The surface covered by the binder, a nanobody (VHH), lay mostly across strands of the target, with a loop and a helix also contributing. It mixed glutamates with leucine, isoleucine and tyrosine side chains. The target was an IrrE N-terminal-like domain-containing protein from Lactobacillaceae, possibly a single domain of it.

Target sequence: MNNDAFDYLLNYAWDKKIGYELTRELTPDSPSTAYPEEKLVIINMNWPNEKELPFQLAHEITHVTNGDDTQSKLYYHTTYKGKYGVEYKANIGGIELLVPYHFAEIEPESADIDQFIDAYAIPQYLRDYVIKETRNFYKIGE

Starting nanobody: QVQLVESGGGLVQAEGSLRLSCLVSGDSVTLLVMGWYRQAPGKQREFVARITGSGSTRYADSVRGRFTISKDNSKKTLYLQMGSLQPEDTAVYYCRLGNGGDYWGQGTQVTVSS

Predicted complex (target, then binder):
Amino acid sequence: MNNDAFDYLLNYAWDKKIGYELTRELTPDSPSTAYPEEKLVIINMNWPNEKELPFQLAHEITHVTNGDDTQSKLYYHTTYKGKYGVEYKANIGGIELLVPYHFAEIEPESADIDQFIDAYAIPQYLRDYVIKETRNFYKIGE
Amino acid sequence: QVQLVESGGGLVQAEGSLRLSCLVSGDSVTLLVMGWYRQAPGKQREFVARITGSGSTRYADSVRGRFTISKDNSKKTLYLQMGSLQPEDTAVYYCRLGNGGDYWGQGTQVTVSS
């Protein structure tokens, strides 16, 4: 796991008054969860692919900042293939948090989209959005 | 099986106090995240308070300073100490547990008379 990226996201959550629980008391197949009304995220530290943990944290933080409805919790446990809905918006919000962190000290000519995706185990169907957000970052950062 | 049973509700005068309890039963239950919600007639359920396994608490703005959430891990019990009660606190209060699943009690009625 990229510990510096994870700590950056915990600091972001702290600044947004979002509580977090990093637990090793869940089974490895239990997904991370958000409770937006409680301003709380739960991260399963037993997750088999540790490289994904920063992206899971960014995803759950985005559920809280978007104010997603907790009465619809079953949506947090389902994976949609579409590019819309609350889970998709949480995924793109997670990318939006990680892009500025990851590319902050990387020159545009050295930016490697596939290395970024691999480093955080970002789902491949989001690749076009990663490209779009990375271009937006360098445009603004100039 | 995990079961949550609330108790301690009732009728109380305005400015009064009540203490709600929620007993968690079941084998090897971890009290990872526990909370209280409430629902008044004709309204949506709303958040009241939560406490995490590490002891971090959060309160809805409407109850902060008047209500105190706590837990006793040895008794597997969640508490809500409610002070300075007002008629708008009248609701059914529900206990919630998050530990990989999401479990709810049946609720306990709190009625605050003016």

Every structure and binding outcome here was computed, not measured. Numbering runs sequentially along each chain and follows no antibody scheme.

At the start, the binder's CDR1 loop lay against target T23, E25, L26, L40 and I42, while CDR2 reached target E21, E38, K39 and L40. CDR3 met target Y35 and E38, and the framework touched target E37 and E38.

## Trial 1: L32R

Binder L32, in CDR1, rested against target T23 and L26. In the L32R variant, the predicted bond with the target was far weaker than in the starting design, which remained the running best. The variant could not be placed reliably, so its contacts were unknown. A long, charged side chain probably suited this partly nonpolar patch poorly.

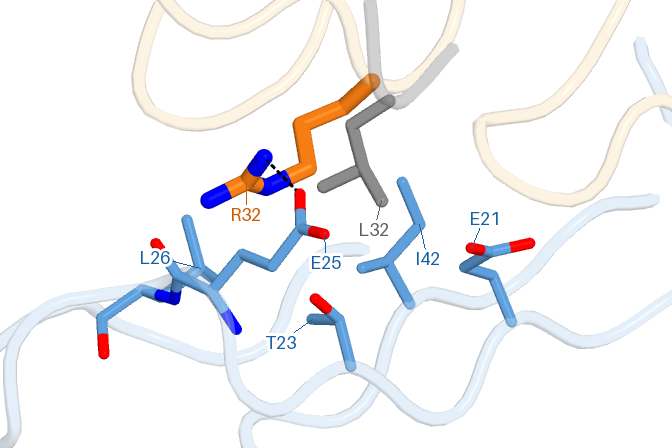
L32R is shown with the old side chain in gray, the new one in orange, and target E21, T23, E25, L26 and I42 in blue. Dashes in these pictures mark polar contacts in a single prediction; the description keeps to bonds found in a majority of the models.

## Trial 2: R50E

Binder R50, in CDR2, hydrogen-bonded to the backbone of target E38 and K39 and lay against E38 and L40. R50E loosened the binder's predicted hold on the target. No dependable pose emerged, but glutamate cannot donate arginine's hydrogen bonds and may have been repelled by target E38.

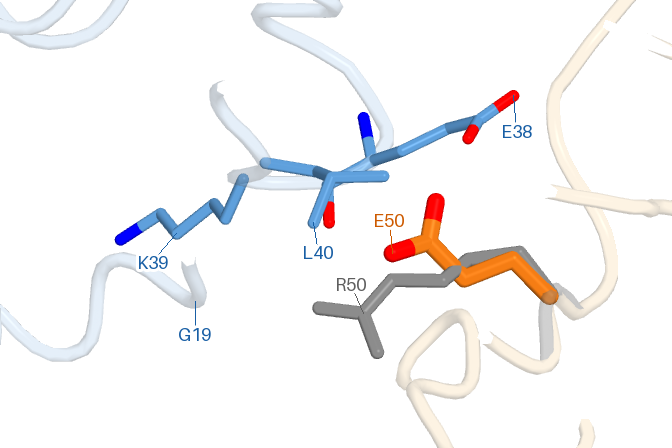
R50E is shown laid onto the earlier design's pose, with target G19, E38, K39 and L40.

## Trial 3: T52S

Binder T52, in CDR2, hydrogen-bonded to target E21 and touched L40. As I read the prediction, T52S was a loss for binding. The variant's placement was uncertain. Serine keeps threonine's hydroxyl but lacks its methyl group, which suggested that nonpolar bulk near target L40 mattered.

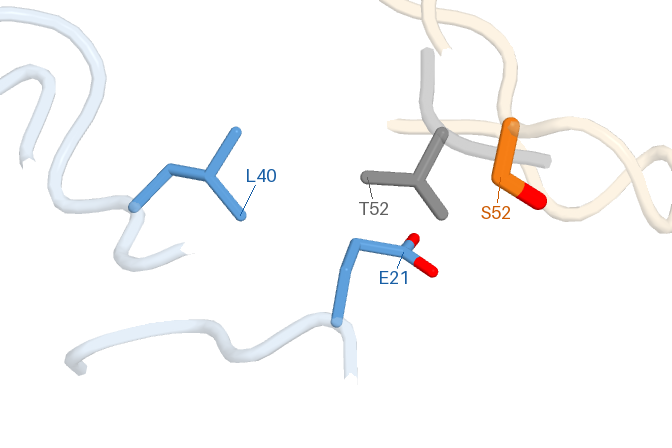
T52S is shown with target E21 and L40.

## Trial 4: L32E

This substitution put an acid in place of binder L32, beside target T23 and L26. In the L32E variant, the computed bond was far weaker than in the running best. Again there was no trustworthy pose. Repulsion from target E21 and E25 was possible, but with both charges faring badly, the loss of leucine's nonpolar fit was the simpler explanation.

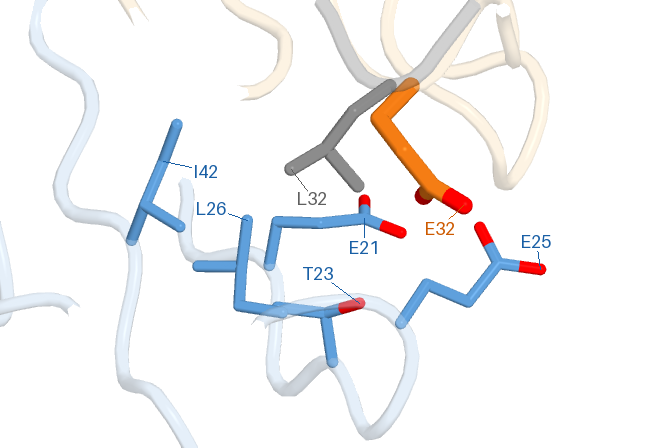
L32E is shown laid onto the earlier design's pose, with target E21, T23, E25, L26 and I42.

## Trial 5: G53S

Binder G53, in CDR2, only grazed target E21. The effect of G53S was a tighter predicted hold, and the variant became the running best. The new serine hydrogen-bonded to target E21. A small, neutral donor probably helped by giving that carboxylate a partner while demanding little room.

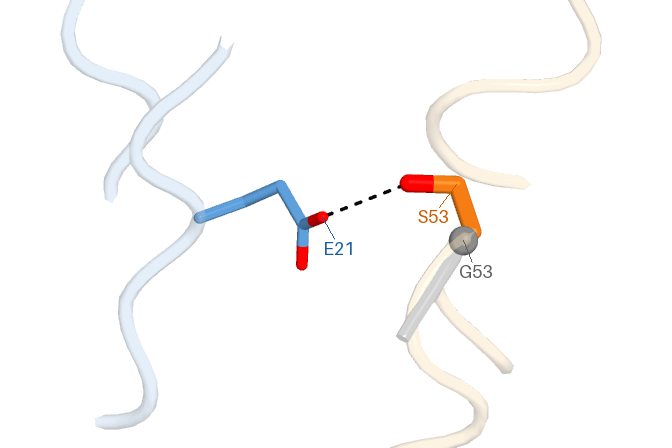
G53S is shown with target E21.

## Trial 6: G98F

Binder G98, in CDR3, made only faint contact with target Y35. I read G98F as a large predicted gain for binding, and it was carried forward with G53S.

The phenylalanine settled against target Y35, E38 and L40, and the pose shifted. Binder L32 reached target E25, while binder V33 and the S53 backbone engaged target E21. Binder F47 left target E37 and E38, and binder R50 lost its packing against E38. The ring probably covered nonpolar surface that glycine had left open, though the repositioning may have contributed.

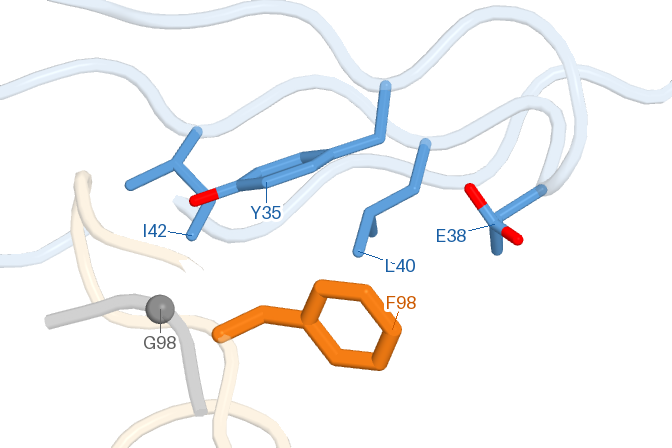
G98F is shown with target Y35, E38, L40 and I42.

## Trial 7: G101Y

Binder G101, in CDR3, hydrogen-bonded through its backbone to target Y35. In the G101Y variant, the modelled bond with the target was far weaker than in the running best. The tyrosine found no lasting contact, and the binder moved, undoing the contacts its L32, V33 and S53 had just gained. The loop may have needed glycine's small size or flexibility to present its backbone to the target.

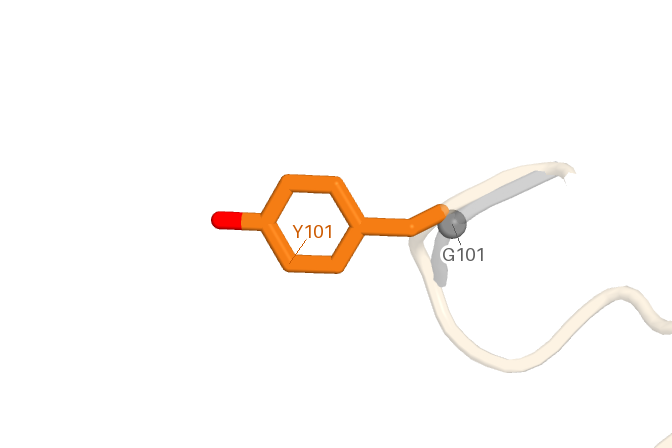
G101Y is shown with the old binder laid onto the new pose and no target residue close enough to draw.

## Trial 8: G100P

Neighbouring binder G100 also made a backbone hydrogen bond to target Y35. G100P left the predicted hold far looser. In a shifted pose, proline only brushed target E25, and binder G101 and D102 lost their contacts with target Y35 too. Proline restricts the backbone and lacks an amide hydrogen, so it probably disrupted this whole stretch of CDR3.

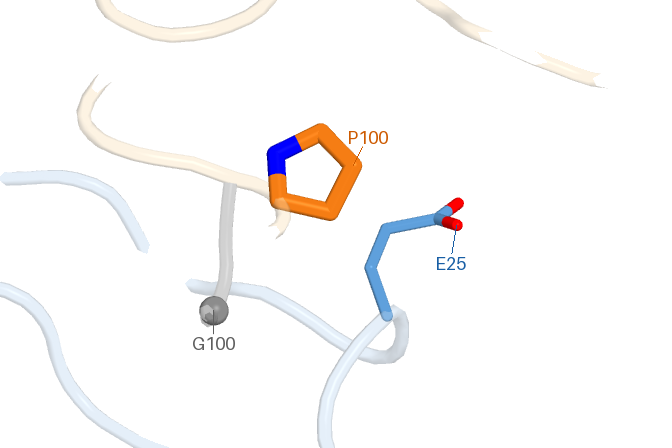
G100P is shown with target E25, the old binder laid onto the new pose.

## Trial 9: S53D

Binder S53 hydrogen-bonded to target E21 through both side chain and backbone. To my eye, S53D was a predicted loss for binding. Aspartate put a negative charge close to target E21, and the pose changed, taking binder L32 off target E25 and I42. Trading a donor for a repelling charge was the likely cause, consistent with serine's earlier advantage over glycine.

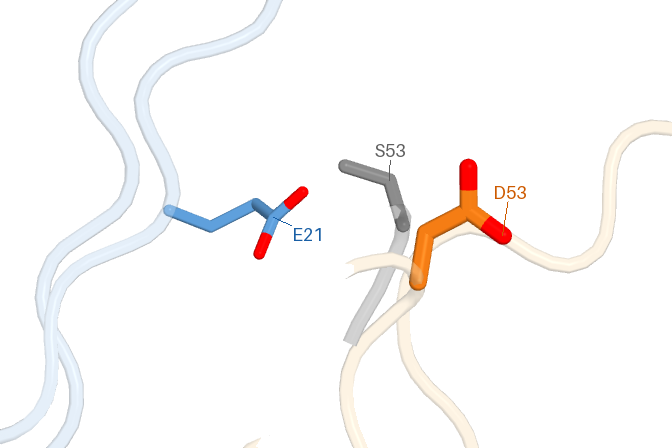
S53D is shown with target E21.

## Trial 10: F98Y

This substitution added a hydroxyl to binder F98, whose ring lay against target Y35, E38 and L40. In the F98Y variant, predicted binding was far weaker than in the running best. Tyrosine kept target Y35 but touched I42 instead of E38 and L40. The hydroxyl may have been hard to accommodate without a polar partner, although the contacts only partly explained so large a loss.

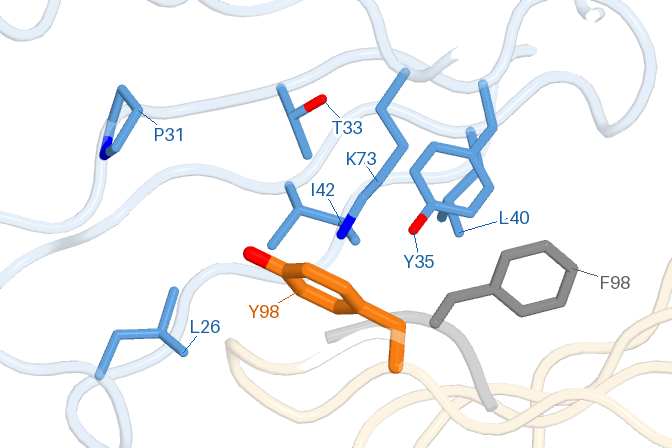
F98Y is shown with target L26, P31, T33, Y35, L40, I42 and K73.

## Trial 11: L32W

By now binder L32 touched target T23, E25, L26 and I42. With L32W, the computed hold was looser. Tryptophan made no stable contact, and the binder shifted so that its L31 met target E21, T23 and I42. Binder G100 and G101 lost their hydrogen bonds to target Y35. Nonpolar character alone was apparently insufficient here, and the indole was probably too large.

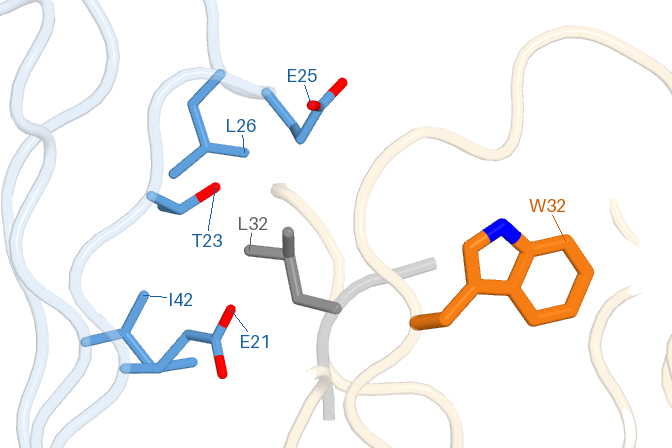
L32W is shown with target E21, T23, E25, L26 and I42.

## Trial 12: F98R

Arginine replaced the binder's F98 ring, which sat against target Y35, E38 and L40. The way I saw it, F98R was a large predicted loss for binding. Arginine still touched target Y35 and formed a salt bridge with E38, but lacked the L40 contact. The pose shifted, and binder R50 lost its hydrogen bond to the target E38 backbone. Together with F98Y, this suggested that a wholly nonpolar ring was worth more here than added polarity, even with a complementary charge.

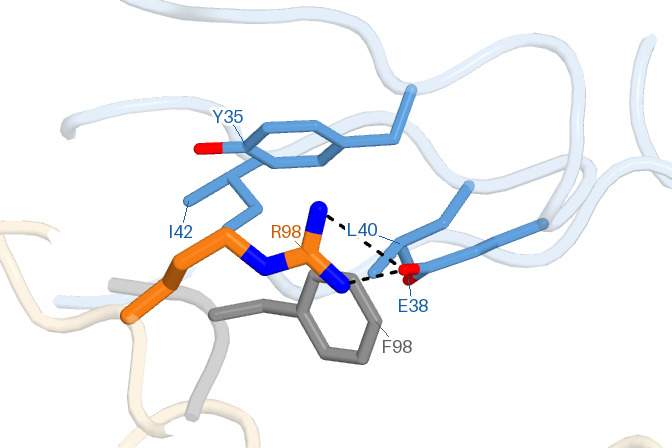
F98R is shown with target Y35, E38, L40 and I42.

## Trial 13: T52W

In the running best, binder T52 had only a glancing contact with target E21. In the T52W variant, the predicted bond with the target was stronger, and the substitution was kept alongside G53S/G98F. Tryptophan hydrogen-bonded to the backbone of target Y20 and lay against E21 and L40, while binder R96 gained packing against target E38. The indole probably helped by offering both a broad surface and a donor, which agreed with the loss when this side chain shrank to serine.

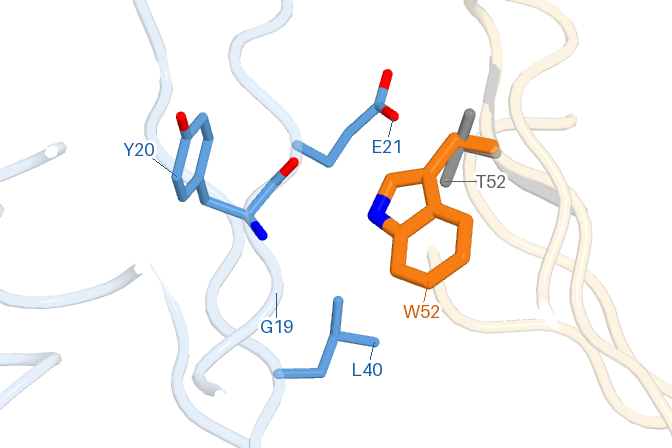
T52W is shown with target G19, Y20, E21 and L40.

## Trial 14: R50G

Binder R50 now held target E38 through a salt bridge and a hydrogen bond to its backbone. R50G made the modelled hold looser. Glycine kept no consistent contact, and the binder's framework residue Y37 also lost its hydrogen bond and packing with target E38. As with R50E, removing arginine probably weakened the polar network around that glutamate, here without introducing an acid.

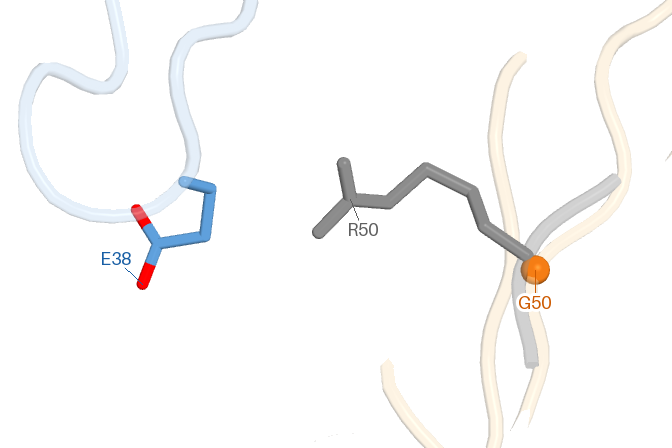
R50G is shown with target E38.

## Trial 15: V33I

Binder V33, in CDR1, sat against target E21 and L40. I took V33I to be a non-event for predicted binding, and valine stayed. Isoleucine kept those contacts and added target I42. Binder R50 gained contact with target L40 but lost its hydrogen bond to the E38 backbone, so the changes may have roughly cancelled.

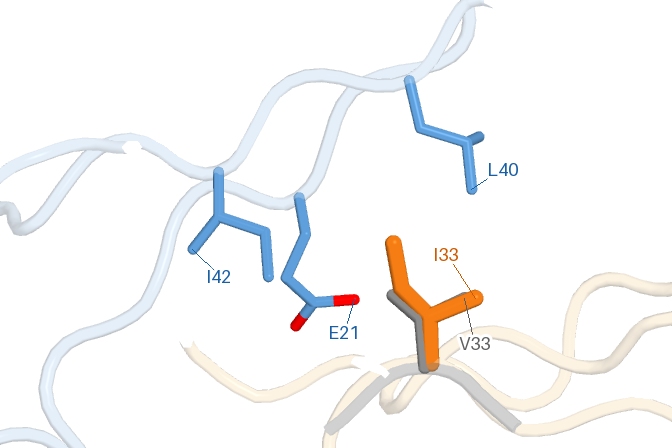
V33I is shown with target E21, L40 and I42.

## Trial 16: T30I

Binder T30, in CDR1, leaned on target E25. In the T30I variant, the computed bond was about as strong as in the running best, and the substitution was not kept. Isoleucine touched target L26 as well as E25. Apparently neither threonine's hydroxyl nor extra contact with this target loop counted for much.

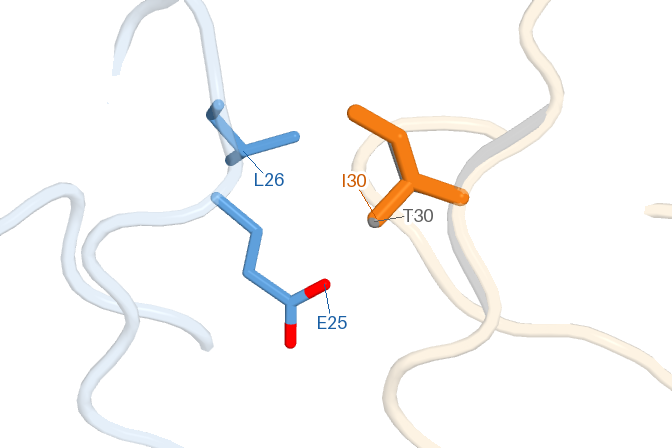
T30I is shown with target E25 and L26.

## Trial 17: N99M

Binder N99, in CDR3, skimmed target L26, Y35 and I42. The effect of N99M on the predicted hold was to loosen it, so asparagine stayed. Methionine touched the same residues just as lightly, and the contacts did not explain the loss.

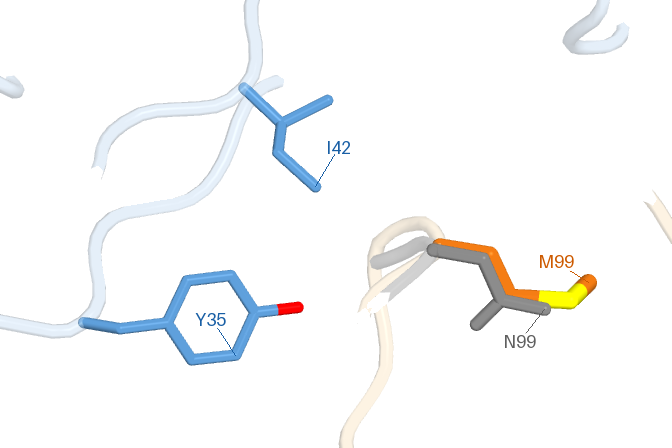
N99M is shown with target Y35 and I42.

## The resulting design

The overall best design carried T52W/G53S/G98F. It was predicted to bind far better than the start, and its interface was modelled with confidence.

Final sequence: QVQLVESGGGLVQAEGSLRLSCLVSGDSVTLLVMGWYRQAPGKQREFVARIWSSGSTRYADSVRGRFTISKDNSKKTLYLQMGSLQPEDTAVYYCRLFNGGDYWGQGTQVTVSS

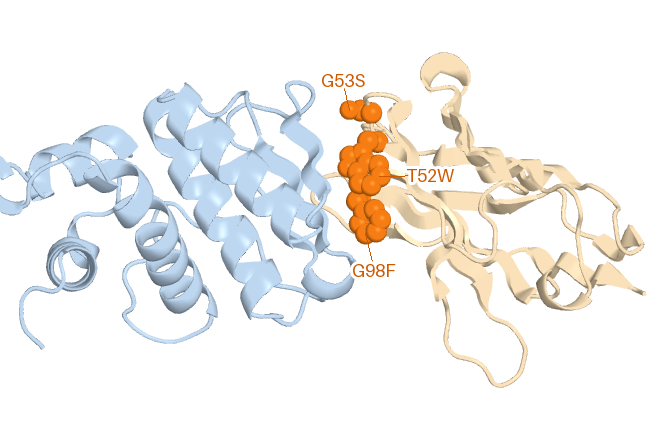
The whole final complex is shown with the target in pale blue, the binder in pale orange, and the side chains changed by T52W/G53S/G98F as orange spheres.

## What the predictions favored

The predictions favored adding well-matched side chains at certain positions that had hardly reached the target. The largest gain came from phenylalanine at binder position 98, over target Y35, E38 and L40, where neither tyrosine nor arginine could stand in. In CDR2, they favored a large aromatic donor at position 52, reaching target Y20, E21 and L40, and a small neutral donor at position 53 for target E21.

The rest of the predicted interface was worth preserving. Binder position 32 did best with leucine, a medium-sized nonpolar side chain set among target E21, T23, E25, L26 and I42. Target E38 was held by salt bridges from binder R50 and R96 and a hydrogen bond from binder Y37, though only R50 was varied. Target Y35 was held by the backbones of binder G100 and G101, with binder D102 alongside. Binder positions 30 and 33 each tolerated isoleucine without benefit.

On the binder, the predictions argued against either charge or a bulky ring at position 32, acids at 50 or 53, smaller side chains at 50 or 52, and methionine at 99. They weighed heavily against added polarity at 98 and against stiffening G100 or enlarging G101, the glycines whose backbones met target Y35.